Fitting a minibinder to a CinA C-terminal domain

The site on this bacterial CinA C-terminal domain-containing protein posed a mixed chemical problem. Prolines, leucines and tyrosines formed a largely nonpolar surface between a strand and a helix, with arginines and a glutamate at its edge. A partner had to cover the nonpolar part while accommodating the charges beside it.

Target sequence: MPDAFESFLVEAQTHQTEIVVDHLRADCAGLSISLVDLGTQGLLSYWFSYYLPHQLMATVTIHHPSVLIRPLGVPAKLIQTHGCASACVAEHMARQARRLHATQLGVALGDYNDDQRCFYLGVSYATITEALPVPSPKKPDSPSLDTVLAGATLLHYYMQRVRSRHASL

Starting minibinder, 83 residues: SEEEKEKQIERDIRELKEALEKLEDEVEEMEEEGIEEPSMSALLLRVKAMMLLKDLEEDGADPEEIAEIRKELKKLRKGLFKR

In silico complex, binder last:
Amino acid sequence: MPDAFESFLVEAQTHQTEIVVDHLRADCAGLSISLVDLGTQGLLSYWFSYYLPHQLMATVTIHHPSVLIRPLGVPAKLIQTHGCASACVAEHMARQARRLHATQLGVALGDYNDDQRCFYLGVSYATITEALPVPSPKKPDSPSLDTVLAGATLLHYYMQRVRSRHASL
Amino acid sequence: SEEEKEKQIERDIRELKEALEKLEDEVEEMEEEGIEEPSMSALLLRVKAMMLLKDLEEDGADPEEIAEIRKELKKLRKGLFKR
């Protein structure tokens, strides 16, 4: 019985996790989400599946950045110019996730960026697409819940801004 | 509307200043306790402040206030990332 994986999820459930989940459930109430997970190799996808099962419509887990072009339609020129771990590519992945799966929100976690010491979280909703730097002072040896929680926190900050600005505009 | 934009600017400034205060507290605690690495909470607060500053610039907030905030963020960055 794979009790180790359930124990992993229980140990990750902290006060901070509960707060972020409550916020995201409120932020994303009535929204559909598409997700691309390159940076945490499926961990972000599983986290969303567990905590936001009613909003998550589709997820694509990418295990090698070479497949970004075909499944997601990320132009090879963007990757060549900016690198697969760039803010620009993360934004494009998020935009493409929305488009391909016809969801209101697109979220894409890029590969670790050594120069910026972060994973870029691409987020796309309404007319606003951005890349948010998920801090990671060192590249993790393996996919990390710290990265997932930090990304979820930044997604919450994004949703607060975008829903307020979208309603005004 | 212009009124809604002004209210959004005021909220963003308030939230940004709250984040700056928490960042200042973290930098002071790091100095007092000899902590060399900022917490993830501080790193995330800095990202939040930078996002709010971007919004203030796009919304046309007072350039002098924006300049003061940039100066404070630059100072806090030095305190957070000691090389």

All structures and binding outcomes described here were predicted by a computer model, and none was measured.

The binder's second helix made most of the starting interface. Its M40, L43, L44 and V47 lay along the target's prolines and the neighboring helix, K48 and M51 met the target's Y157, and D55, E58 and D59 paired with target arginines. Each round modified the working design, the best so far, and substitutions were kept only when they brought a predicted gain.

In round 1, E58→I gave a predicted gain and entered the working design. The glutamate had formed a salt bridge with the target's R165, whereas isoleucine only grazed that residue. The contacts did not explain why giving up an ion pair helped.

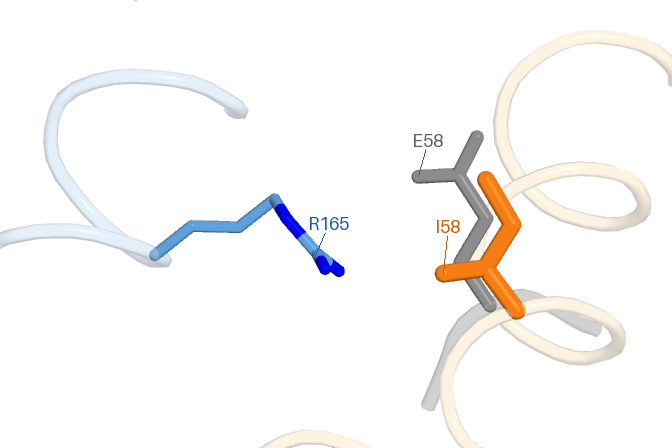
E58→I beside target R165, with the old side chain in gray, the new one in orange and the target in blue. The close-ups each come from a single predicted structure, whose polar contacts are dashed; some don't hold up in repeat predictions, and the text doesn't count them.

Round 2 combined M40→L/V47→G/M51→I and was predicted to weaken binding greatly. Position 40 left the target's P135 and A150, glycine retained only a trace of valine's contact with P133 and none with L154, and position 51 lost R161. The binder shifted, and new contacts, including a salt bridge from its D12 to target R161, did not compensate. This round alone could not apportion the loss.

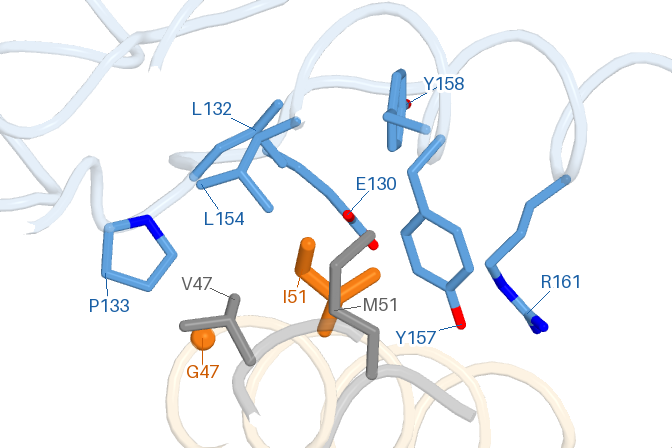
M51→I and V47→G with target residues including L132, P133, L154, Y157 and R161.

L44→I, in round 3, left predicted affinity about the same. Leucine had touched the target's P135, A150, T153 and L154, while isoleucine reached only the first two. The other two contacts were apparently dispensable, but without a gain L44 stayed.

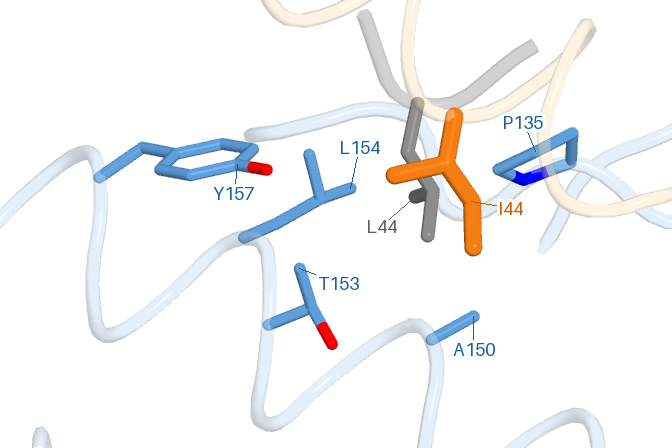
L44→I among target P135, A150, T153, L154 and Y157.

Round 4 tested M40→L alone and produced a large predicted loss. Methionine had rested against the target's P135 and A150, but leucine kept only A150. Both side chains are nonpolar, so methionine's length and unbranched flexibility may have made the difference.

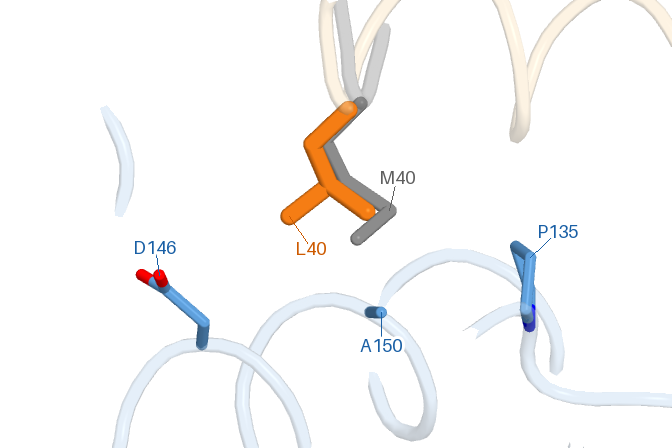
M40→L near target P135, D146 and A150.

With L43→I in round 5, the design was far inferior by the score. Leucine had covered the target's P135 and P137, and the variant could not be placed reliably on the target. Isoleucine branches next to the backbone, which may have suited this helical position poorly.

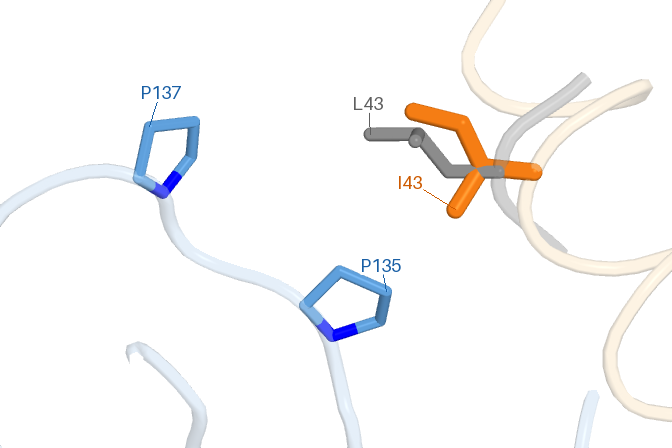
L43→I with target P135 and P137.

In round 6, V47→G was predicted to destabilize the complex severely. Valine had sat against the target's P133 and L154, and no dependable binding arrangement emerged without it. Glycine offers no side chain for packing and tends to loosen helices, and either effect could have contributed.

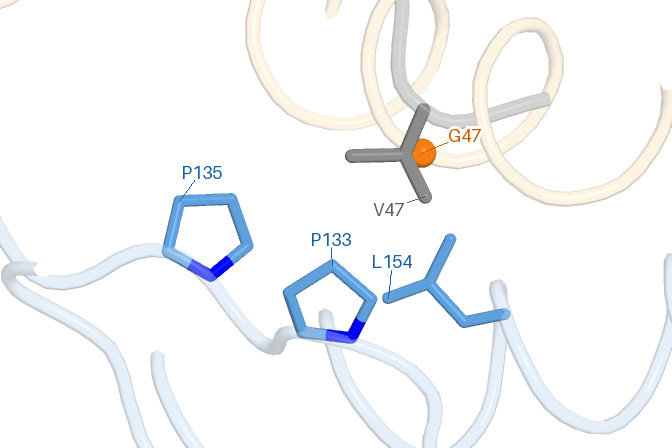
V47→G opposite target P133, P135 and L154.

Round 7 introduced L43→Q, with no appreciable change in predicted binding. Glutamine kept leucine's contact with the target's P135 and gave up P137. Its methylene groups may have supplied enough nonpolar surface, and like leucine it is unbranched next to the backbone. L43 was retained.

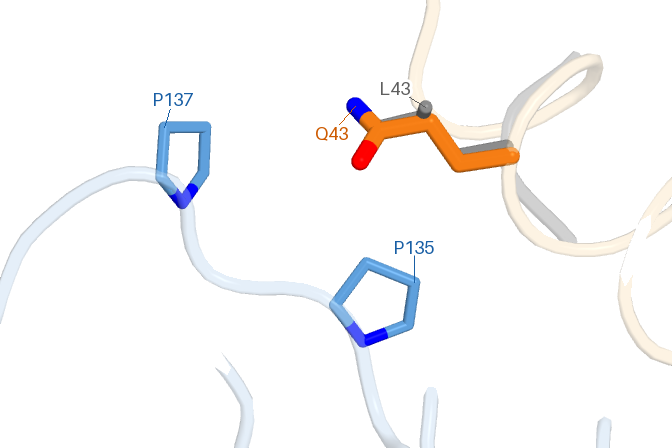
L43→Q beside target P135 and P137.

For L43→Q/L44→I/R46→Q, in round 8, predicted affinity was lower. Q43 still met the target's P135 and P137, but I44 touched only A150, and position 46 had no lasting contact before or after. The first two substitutions had been neutral separately, so the cost could have come from their combination or from R46→Q.

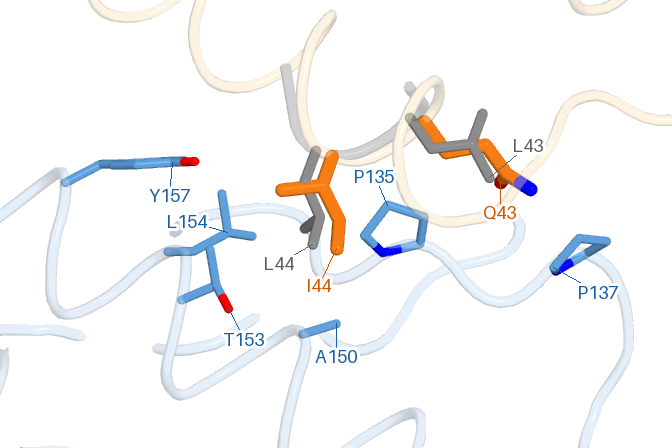
L44→I and L43→Q with target P135, P137, A150, T153, L154 and Y157.

Round 9, E15→D/L44→M/L45→F, brought a predicted loss. Methionine preserved the target contacts of L44, and positions 15 and 45 had no steady partner in either form. Elsewhere, binder M40 lost target P135 and binder M51 lost target R161, suggesting a disturbance that could not be traced to one substitution.

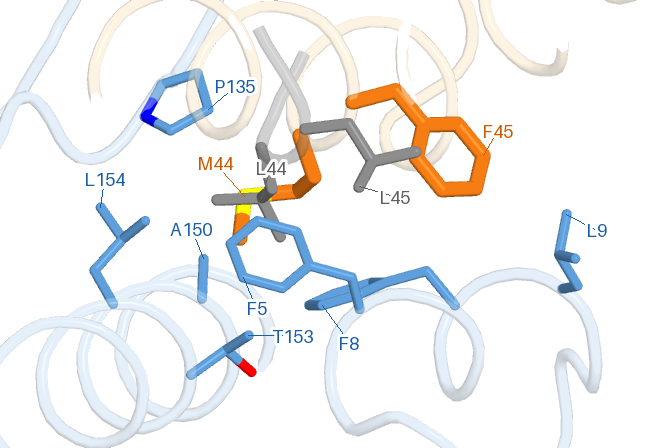
L44→M and L45→F with target residues including F5, F8, P135, A150 and L154.

K48→M, in round 10, was predicted to weaken binding sharply. Both side chains lay against the target's Y157, so the contacts offered no explanation. Lysine's positive charge may have mattered, since ammonium groups can interact favorably with aromatic rings and nearby acids.

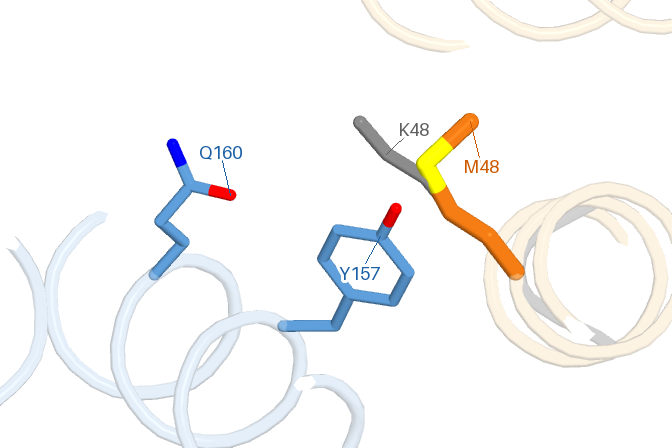
K48→M next to target Y157 and Q160.

In round 11, Q8→E on the binder's first helix was inferior by the score. Glutamine had brushed the target's S164 and R165, while glutamate formed a hydrogen bond to S168. A peripheral bond must compete with water and may have been worth too little to offset the added charge.

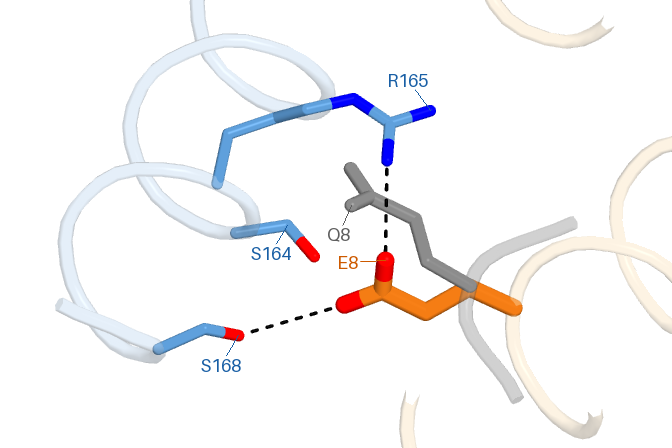
Q8→E near target S164, R165 and S168.

Round 12 tried L43→W, which was predicted to destabilize the complex. Tryptophan held the target's P135 but lost P137. Glutamine had done the same without penalty, so the bulk of the indole ring was a likelier cause than the missing contact.

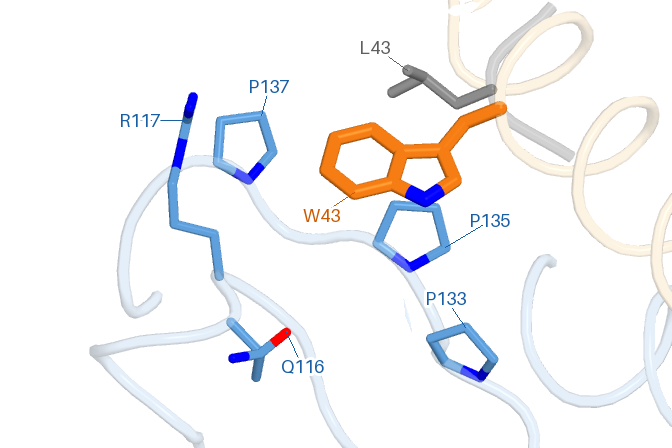
L43→W with target Q116, R117, P133, P135 and P137.

M51→I, alone in round 13, was predicted to strengthen binding and was carried forward. Isoleucine kept methionine's contacts with the target's Y157 and R161 but released L132. The binder shifted, so that its D12 paired with target R165 and its V47 reached target P135, which M40 left. The shorter side chain may have allowed better seating. The loss in round 2 thus probably came from the other two substitutions.

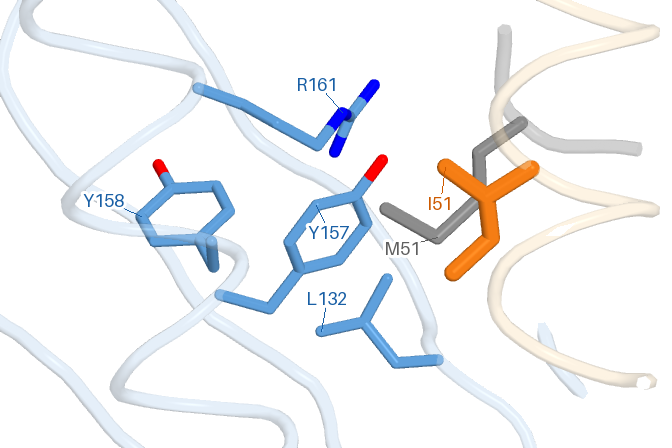
M51→I among target L132, Y157, Y158 and R161.

Round 14 made M40→L/R46→Q/K54→R, and predicted affinity was much lower. M40 had touched the target's A150, while R46 and K54 had lacked steady partners. The variant's placement was too uncertain to interpret, although round 4 made M40→L the leading suspect.

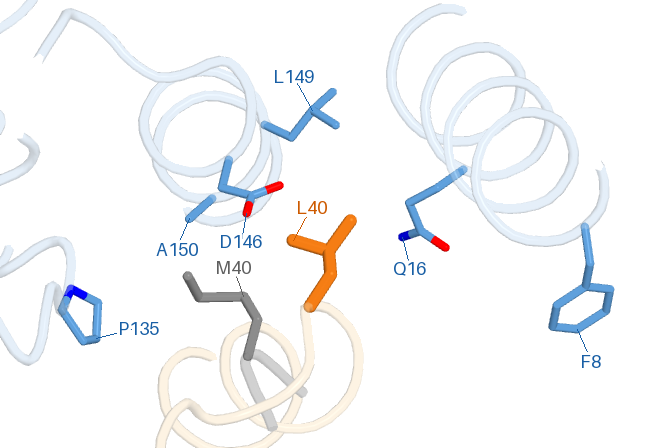
M40→L with target residues including P135, D146, L149 and A150.

In round 15, L44→I/M50→W/I58→R was superior by the score and became the working design. I44 kept the target's A150 and L154 while releasing P135 and T153. Positions 50 and 58 had lacked steady contacts, but W50 now lay against target P133, a favorable kind of ring pairing, and R58 against target R165. Arginines can stack despite their like charges.

The binder shifted again. Its D12 switched from target R165 to R161, its E15 formed a hydrogen bond to Y157, its I51 exchanged R161 for Y158, and its M40 no longer rested on A150. No single substitution could be credited with the gain.

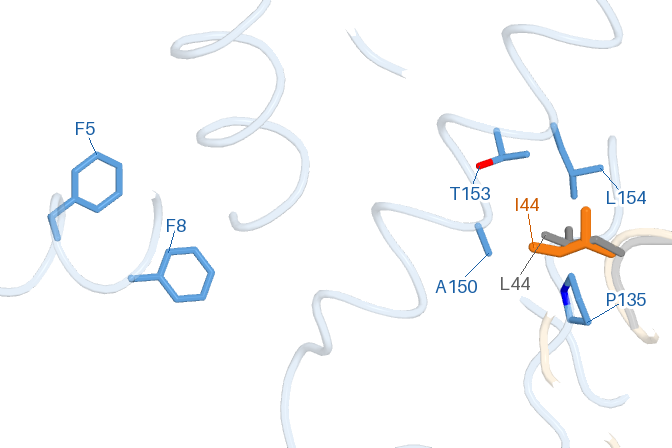
L44→I with target F5, F8, P135, A150, T153 and L154.

Round 16 applied M40→L to this new background and gave a large predicted loss. Methionine had only skimmed the target's P135 and A150, and leucine met D146 instead. Binder R58 traded target R165 for a salt bridge with E130, binder I51 lost Y158, and binder R77 lost its hydrogen bond to the Q116 backbone. Position 40 seemed to influence the fit well beyond its own contacts.

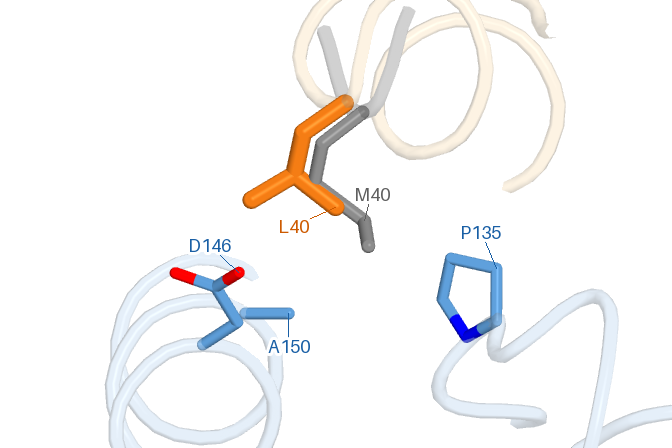
M40→L beside target P135, D146 and A150.

E37→K, in a binder loop in round 17, made essentially no difference to predicted affinity and was not kept. Glutamate had scarcely reached the target's K138, and lysine found no steady partner. The position was probably too loosely engaged for its charge to matter.

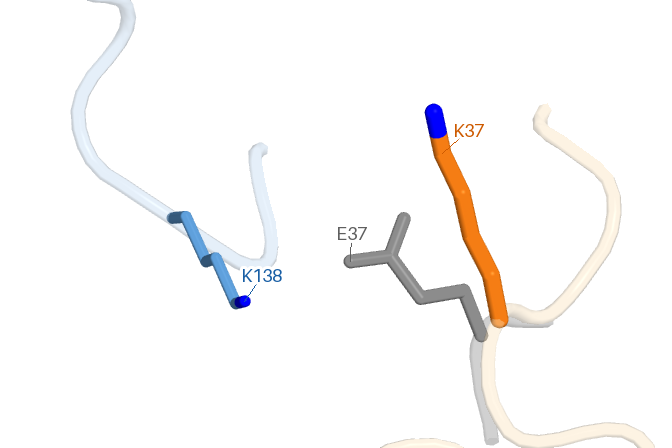
E37→K near target K138.

In round 18, V47→M was predicted to weaken binding. Valine had fitted against the target's P133 and L154. Methionine met P135, A150, L154 and Y157, but with the binder in a different pose, suggesting that the longer chain did not fit the previous arrangement.

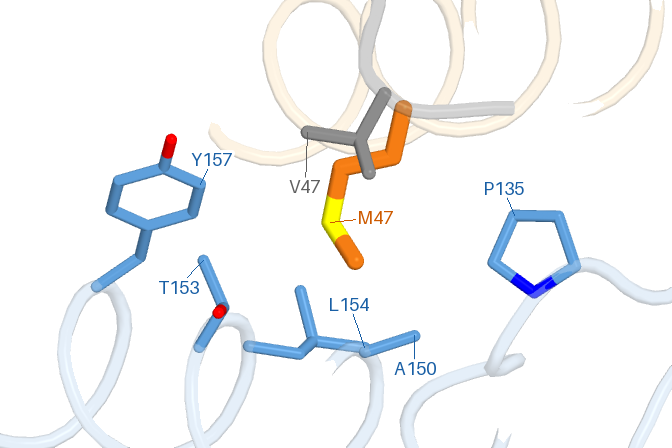
V47→M with target P135, A150, T153, L154 and Y157, the old binder laid onto the new pose.

The best design was that of round 15, which differed from the start by L44→I/M50→W/M51→I/E58→R. It was far superior to the starting binder by the score, and its interface was predicted with confidence.

Final sequence: SEEEKEKQIERDIRELKEALEKLEDEVEEMEEEGIEEPSMSALILRVKAWILLKDLERDGADPEEIAEIRKELKKLRKGLFKR

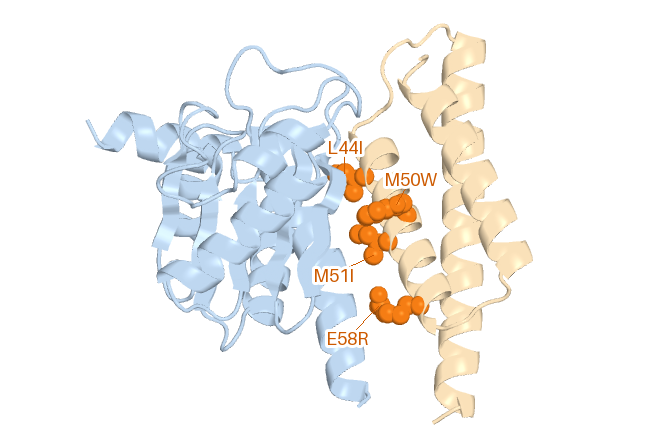
The final complex, with the target in pale blue, the binder in pale orange and the substituted side chains as orange spheres.

The predictions favored a binder helix with closely sized nonpolar side chains along the target's P133, P135, P137 and L154. On the binder, this meant valine at 47, leucine or isoleucine at 44, and leucine at 43, where glutamine alone was also tolerated. Methionine was preferred at 40 even when its contacts were slight. Lysine at 48 and isoleucine at 51 suited the target's tyrosines, while W50 and R58 were supported only as part of a combination.

Around this core, the final model paired binder D12, D55 and D59 with target R161 and R165, binder K54 with target E130, and binder E15 with target Y157. The binder's R77, F81 and R83 held the target loop from D115 to R117. None of these outer contacts was tested singly.

The predictions argued against leucine at 40, isoleucine or tryptophan at 43, glycine or methionine at 47, methionine at 48 and glutamate at 8. On this surface they favored side chains of suitable shape over a simple increase in hydrophobicity or contact.